The target is the bacterial ribonuclease VapC.

Target sequence: MIALDTSSLISYMAGDEGADVEAVDLALEHKQGVLPPIVLAEMLSDPRLPASVADLLRELPLLPLHDGFWERSGLLRARLIRQGRKAPLADSLIAQTCIDNDVPLITRDTDFRPFERLGGLRLAP

Starting nanobody, numbered sequentially rather than by an antibody scheme: EVQLVESGGGLVQAGGSLRLFCAASGFTVSDYNMSWLRQAPGKRREWVALILRAGIPLYADSVKDRFTISRDNAKNTVSLQMNSLKPEDTAIYFCARGRMPLLGLLSTGKVYWGQGTQVTVSS

Predicted starting complex, target first:
């Protein structure tokens, strides 16, 4: 199981190149791709999203939110802020979802690097 | 070098069907996202269908459930089955490889186009 971030999903569908796009392709081909629920919400927030894309996203398994998720997410974010990092709330929620489920995250957004170093998030590739 | 050649266009009555073909050379179609786009007179080119490298087809809302994109890896072709055609489907249809504007995103990479094939749907 490997989690897909909004940035790499958009880039994959757009036909961009990169190691993250190659990983998304393999994840979809092998039916290993999963979504943090926040990523589904972000993708569906685009009112121009084609229905076929929405259907694809709805077919991907969602990572569950575990007991204490919201509190742990806030504390994770506070830890990064205390270390001088800009830790957007949405990224903190995505990172905590992946940490709680012990799955790596595919992303091209460099804002996730502090979550790997300081928060226990695993990034793929 | 990379070439895309569309065929199968023509004149068809509303409610009819037509199948377009795109013969690719210089690359393997299954290594790329492949698309069909169309341009009606006086309108900008619009995305119609996309088949992802993983083989998952995606469609514009205007053609969903009427059009089917597919590829034949042995023949290195992409096709578009168009059913229940409407006069508003009248356009030049293009096969494309590369970065495509999906969801309104501007592509930053090179896009390869064919010459296009005319589809005309009469009332």
């Amino acid at each position: 199981m490997i989690a897909l971030d909004t940035s790499s999903l958009i880039s994959y569908m757009a036909g961009d190149e990169g190691a993250d796009v190659e990983a998304v392709d393999l994840a979809l081909e092998h039916k290993q791709g999963v979504l943090p629920p926040i990523v589904l919400a972000e993708m569906l927030s685009d009112p121009r999203l084609p229905a076929s894309v929405a259907d694809l996203l709805r077919e991907l398994p969602l990572l569950p939110l575990h007991d204490g998720f919201w509190e742990r997410s806030g504390l994770l974010r506070a830890r990064l802020i205390r270390q001088g990092r800009k830790a957007p709330l949405a990224d903190s929620l995505i990172a905590q979802t992946c940490i709680d489920n012990d799955v790596p995250l595919i992303t091209r957004d460099t804002d996730f690097r502090p979550f790997e170093r300081l928060g226990g998030l695993r990034l793929a590739p | 070098e990379v070439q895309l050649v569309e065929s199968g266009g023509g004149l068809v009555q509303a409610g009819g069907s037509l199948r377009l073909f795109c013969a690719a050379s210089g690359f393997t179609v299954s290594d790329y996202n492949m698309s069909w786009l169309r341009q009606a007179p006086g309108k900008r080119r619009e995305w119609v269908a996309l088949i992802l490298r993983a083989g998952i087809p995606l469609y514009a809302d205007s053609v969903k459930d009427r059009f089917t994109i597919s590829r034949d890896n042995a023949k290195n072709t992409v096709s578009l089955q168009m059913n229940s055609l409407k006069p508003e489907d009248t356009a030049i249809y293009f096969c494309a490889r590369g970065r495509m504007p999906l969801l309104g995103l501007l592509s930053t990479g090179k896009v390869y186009w064919g010459q296009g094939t005319q589809v005309t749907v009469s009332s």

All structures and effects described here come from computation, not experiment.

The first mutant changes L to R at position 103 in CDR3, where the leucine lies against target L49 and P50. Predicted binding is reduced relative to the starting nanobody, which remains the working design. The arginine forms a salt bridge with target D46 but sits near target R48, and binder L105 loses target I10. Repulsion and lost hydrophobic packing probably outweigh the new ion pair.

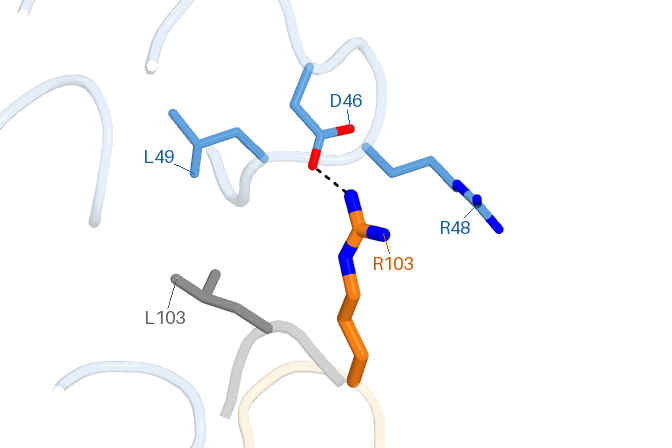
L to R at position 103, with the old side chain gray, the new one orange and target D46, R48 and L49 blue. The close-ups each come from a single predicted structure, whose polar contacts are dashed; the text follows the consensus of the predictions, so the two can differ.

Next come L to V at position 102 and L to E at position 103, replacing leucines that touch target M13 and the L49/P50 pair, respectively. The modelled interaction gets weaker. V102 has no consistent partner, E103 only grazes target R48, and binder L58 and L105 lose some packing. Reduced hydrophobic coverage is a likely cause, though the two effects cannot be separated.

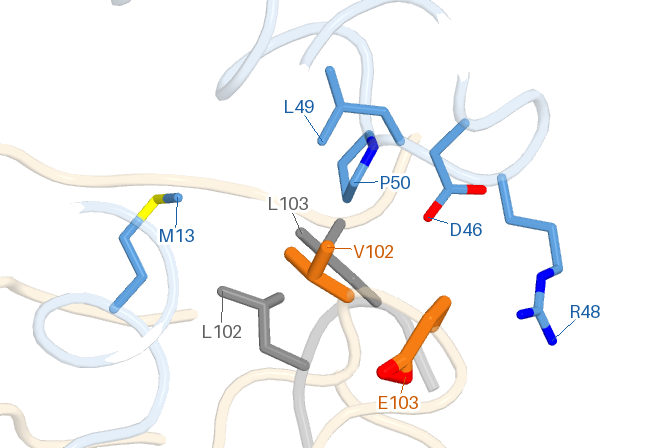
L to V at position 102 and L to E at position 103, with target M13, D46, R48, L49 and P50.

Changing M to L at position 100 alters a CDR3 residue whose main chain hydrogen-bonds to that of target A14. Predicted affinity rises, and L100 enters the working design. The leucine only brushes A14 and the hydrogen bond is gone, so the contacts do not explain the gain.

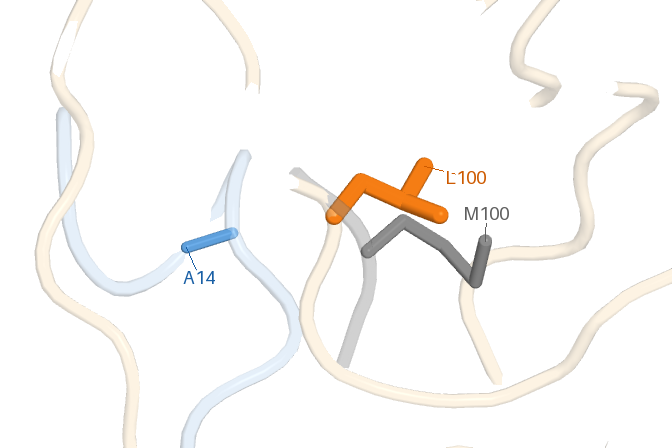
M to L at position 100, beside target A14.

In CDR2, A to I at position 54 replaces an alanine whose backbone hydrogen-bonds to target Y12 and D25. This mutant scores below the working design and is set aside. The isoleucine trades those bonds for packing against target L28 and E29. CDR3 gains contacts, but binder L52 loses target M13, binder K64 loses target S52, and binder R53 loses its salt bridge to target E22. Here the losses may outweigh the gains.

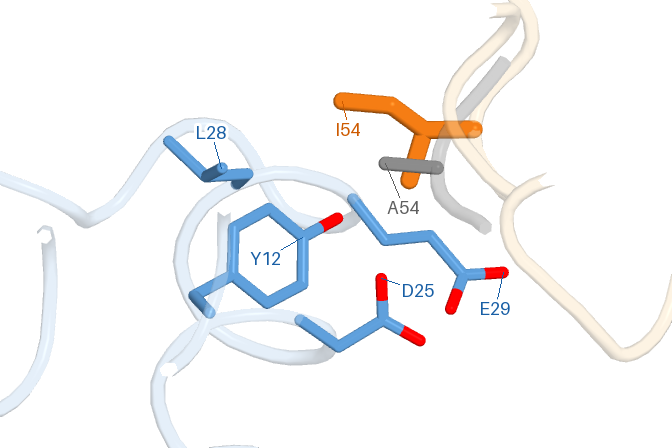
A to I at position 54, with target Y12, D25, L28 and E29.

Nearby, L to G at position 52 removes a side chain resting on target Y12 and M13. Predicted affinity falls sharply. The nanobody can no longer be placed reliably, so there are no new contacts to read. Glycine presumably leaves a hydrophobic gap and loosens CDR2.

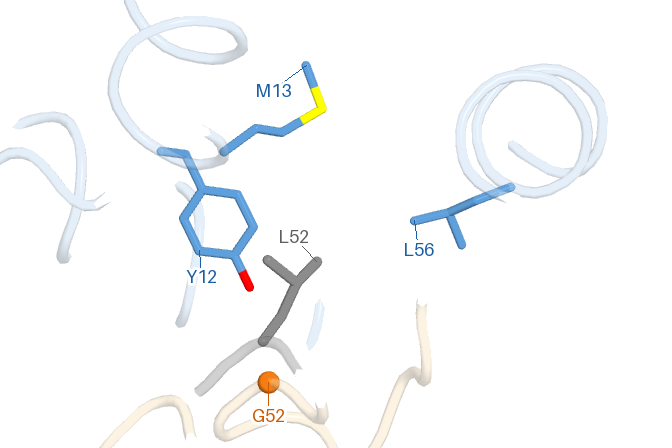
L to G at position 52, with target Y12, M13 and L56.

Another mutant combines I to W at position 56, which contacts target L56, with L to R at position 103, over target L49 and P50. The pair is predicted to be damaging. The tryptophan keeps target L56 and reaches E59, whereas the arginine finds no stable partner. Since R103 is unfavorable alone, it may account for the loss, leaving the tryptophan's effect unknown.

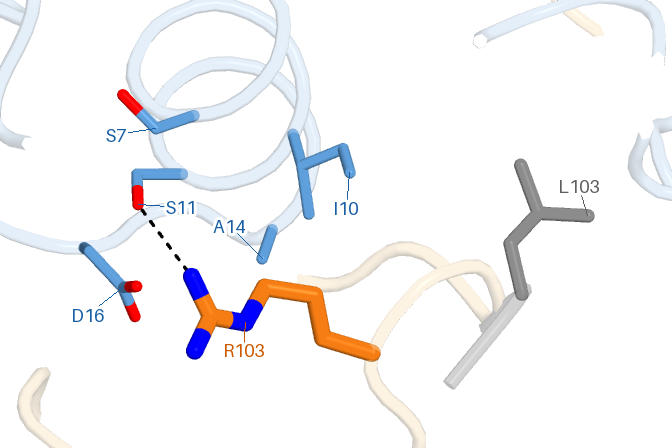
L to R at position 103, with target S7, I10, S11, A14 and D16.

N to E at position 33 in CDR1 comes with G to Y at position 104 in CDR3. The asparagine hydrogen-bonds to the backbone of target Y12 and M13, while the glycine has no regular contact. The modelled interaction gets much weaker, and no dependable binding geometry emerges. Glutamate cannot donate hydrogen bonds as the amide does, and tyrosine may not fit the loop; either could be responsible.

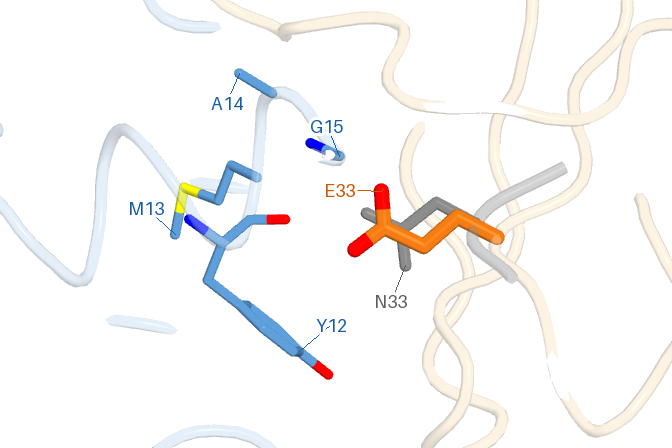
N to E at position 33, with target Y12, M13, A14 and G15.

Within CDR3, R to Q at position 99 is paired with L to Y at position 105. The arginine skims target A14 and D16, and the leucine lies on target I10. Predicted binding is improved, and both substitutions join the working design. Y105 keeps I10, extends across A14 and D16, and hydrogen-bonds to D16, while Q99 lightly touches target M13 and A14. Binder L100 gains a main-chain bond to M13, and binder L102 and L103 gain packing. Tyrosine's ring and hydroxyl seem suited to this partly polar patch, although glutamine may share the credit.

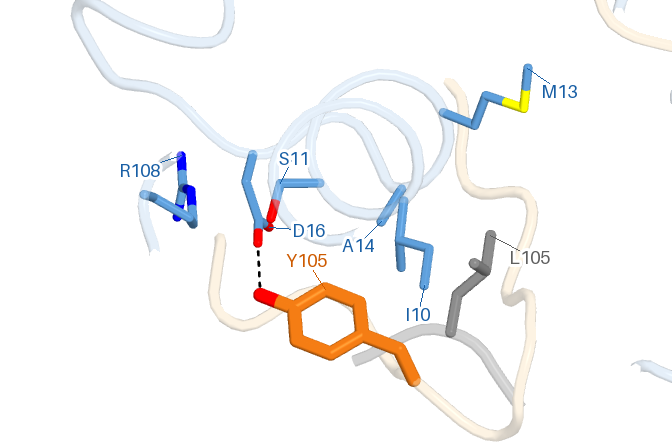
L to Y at position 105, with target I10, S11, M13, A14, D16 and R108.

L to E at position 103 is now tried alone. In the current model, the leucine touches target I10 and D46, and its backbone hydrogen-bonds to D46. Predicted affinity falls. The glutamate makes a salt bridge with target R48, but binder L102, Y105 and S107 each lose a contact. As with arginine here, an ion pair apparently fails to repay the disturbance to the loop.

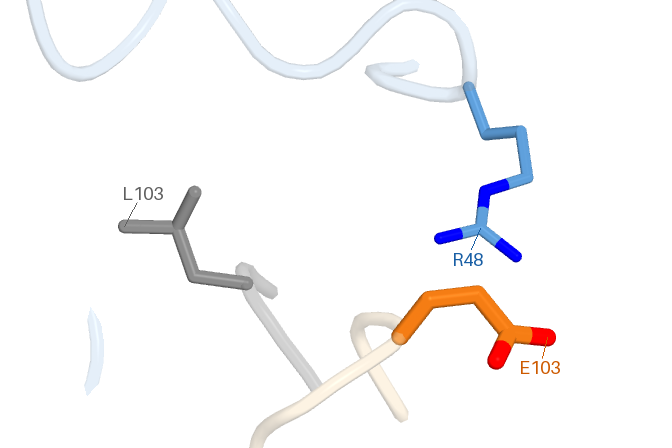
L to E at position 103, beside target R48.

Further along CDR3 come S to I at position 107 and T to V at position 108. The serine rests on target A14 and hydrogen-bonds to its backbone and to target D16; the threonine's backbone also bonds to D16. Together they are predicted to be severely damaging. I107 retains only the packing on A14, V108 disengages, and binder Y105 no longer packs against D16. Removing both hydroxyls probably unravels this polar network.

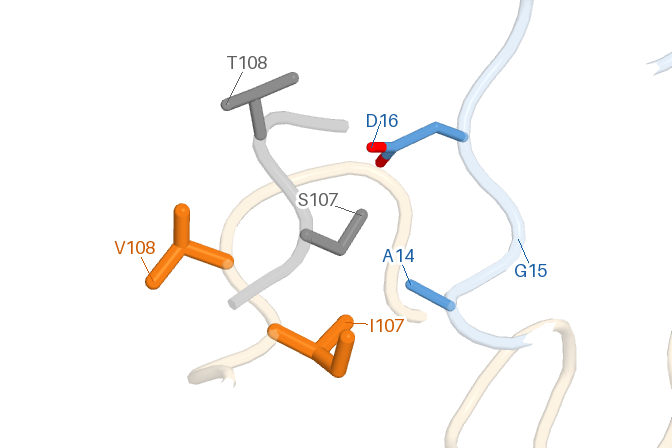
S to I at position 107 and T to V at position 108, with target A14, G15 and D16.

The next mutant carries L to R at position 100 and G to K at position 109. The leucine holds target M13 through packing and a main-chain bond, and the glycine just reaches target D16. It scores far below the working design. R100 loses its hold, K109 merely skirts target G15, D16 and E17, and binder L103 and Y105 lose hydrogen bonds. Despite the acidic residues nearby, the added positive charges appear to unseat CDR3.

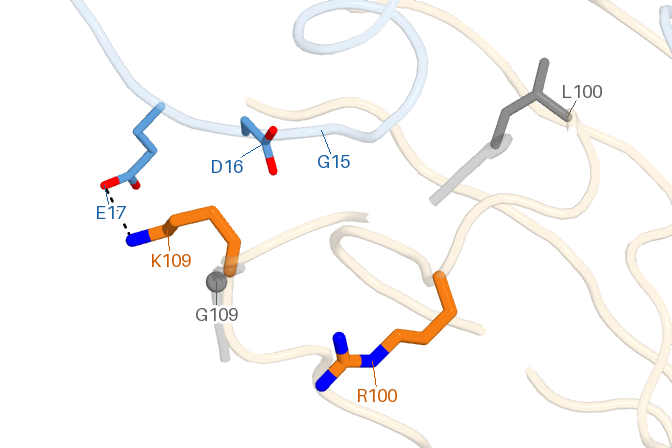
L to R at position 100 and G to K at position 109, with target G15, D16 and E17.

Back in CDR2, L to Y at position 58 replaces a leucine nestled against S52, V53 and L56 on a target helix. Predicted binding is greatly reduced, and the nanobody's placement becomes uncertain. The larger, rigid ring may simply have no room against the helix.

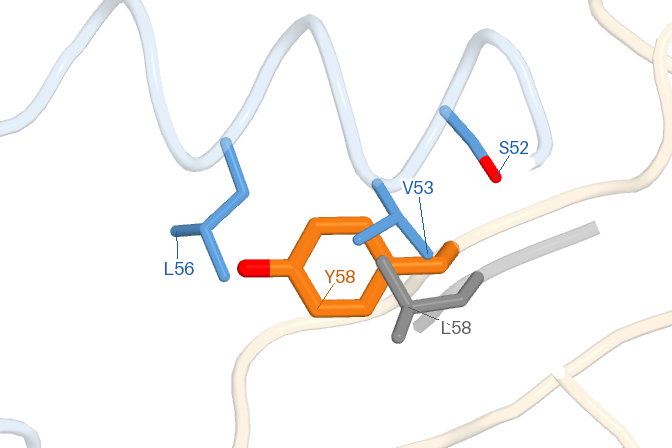
L to Y at position 58, with target S52, V53 and L56.

L to G at position 50 accompanies L to F at position 52. The former leucine has marginal contact with target M13, and the latter leans on target Y12. Predicted affinity falls steeply, with no trustworthy model of the complex. A cavity at binder position 50, crowding at 52, or both could explain it.

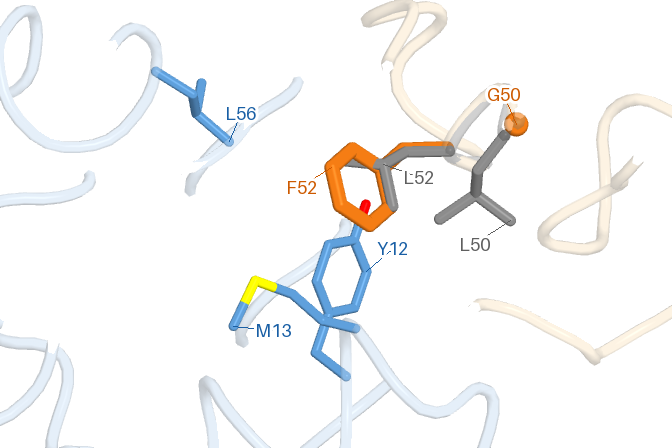
L to G at position 50 and L to F at position 52, with target Y12, M13 and L56.

A single substitution, L to W at position 52, alters that same contact with target Y12. The modelled interaction gets far weaker, and the orientation is again unresolved. With both glycine and tryptophan strongly disfavored, the site probably needs something close to leucine in size and shape.

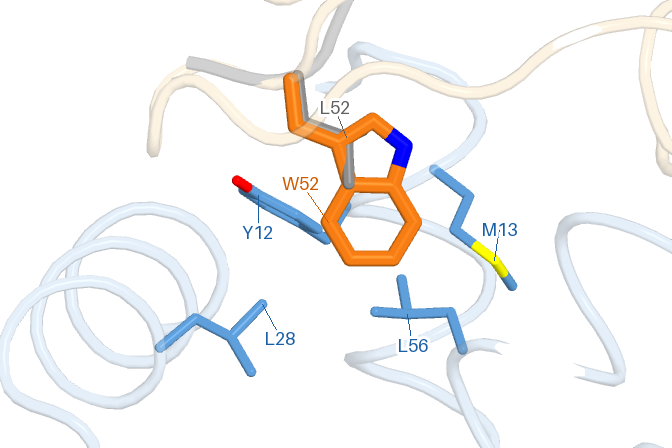
L to W at position 52, with target Y12, M13, L28 and L56.

Y to N at position 105 exchanges the side chain that covers target I10, A14 and D16 and hydrogen-bonds to D16. Predicted binding is reduced. Asparagine makes no lasting contact, and binder L100 and L103 lose backbone hydrogen bonds. Polarity alone seems insufficient without tyrosine's reach and packing surface.

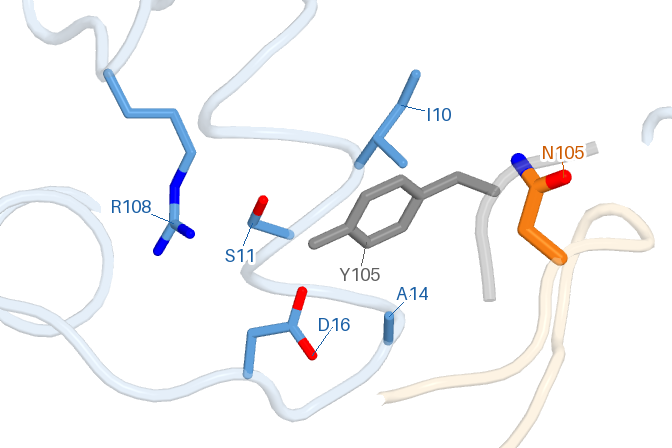
Y to N at position 105, with target I10, S11, A14, D16 and R108.

A to I at position 54 is tried on the current working design, where the alanine's backbone still bonds to target Y12 and D25. Predicted affinity rises markedly, and the substitution is kept. As before, I54 lies against target L28 and E29, and binder R53 loses target E22. This time, however, R53 gains a salt bridge to E29, and binder N33 and L58 gain packing on target Y12 and M13, respectively, although binder I56 and L102 each lose a contact. The two backgrounds differ only at positions 99 and 105, so the altered CDR3 may let CDR2 settle differently, though the contacts do not establish this.

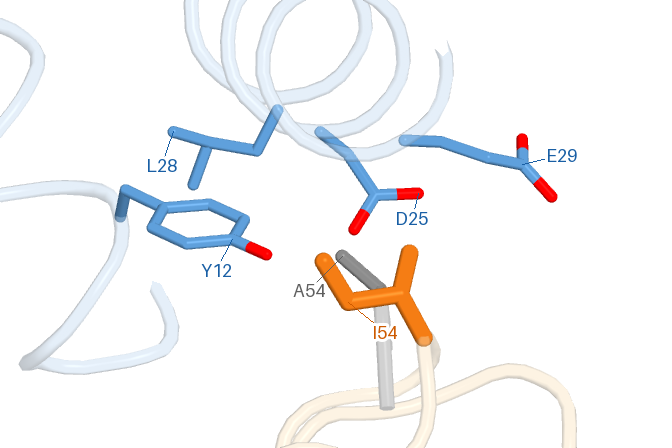
A to I at position 54, with target Y12, D25, L28 and E29.

This mutant is the best design overall. It carries I54, Q99, L100 and Y105, scores far above the starting nanobody, and has a confidently predicted interface.

Final sequence: EVQLVESGGGLVQAGGSLRLFCAASGFTVSDYNMSWLRQAPGKRREWVALILRIGIPLYADSVKDRFTISRDNAKNTVSLQMNSLKPEDTAIYFCARGQLPLLGYLSTGKVYWGQGTQVTVSS

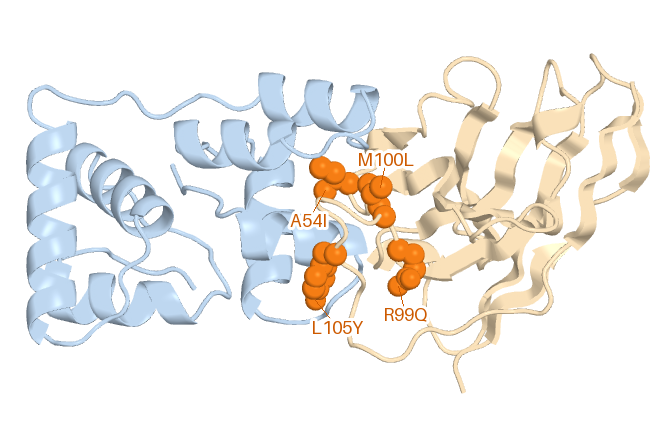
The final complex, with the target pale blue, the binder pale orange and side chains that differ from the start as orange spheres.

The predictions favor a binder that surrounds target Y12 and M13 and the neighboring helix with aliphatic side chains. Leucines at binder positions 52, 58, 100 and 102 do this, with L102 also reaching target I10, M43 and V53, while framework W47 covers target P50. Around this core, they favor well-placed hydrogen bonds: binder N33 and Q99 to the target backbone from Y12 to A14, and the hydroxyls of binder Y105 and S107 to target D16. Binder R53 supplies a positive charge for target D25 and E29. Isoleucine beside it at position 54 is predicted to be advantageous only in the background containing Q99 and Y105.

The models argue against glycine or large aromatics at binder position 52, tyrosine at 58, a short amide at 105, and either charge in place of L103, even when a salt bridge forms. Paired substitutions also caution, less specifically, against charges at 33 and 100 and against removing the hydroxyls at 107 and 108.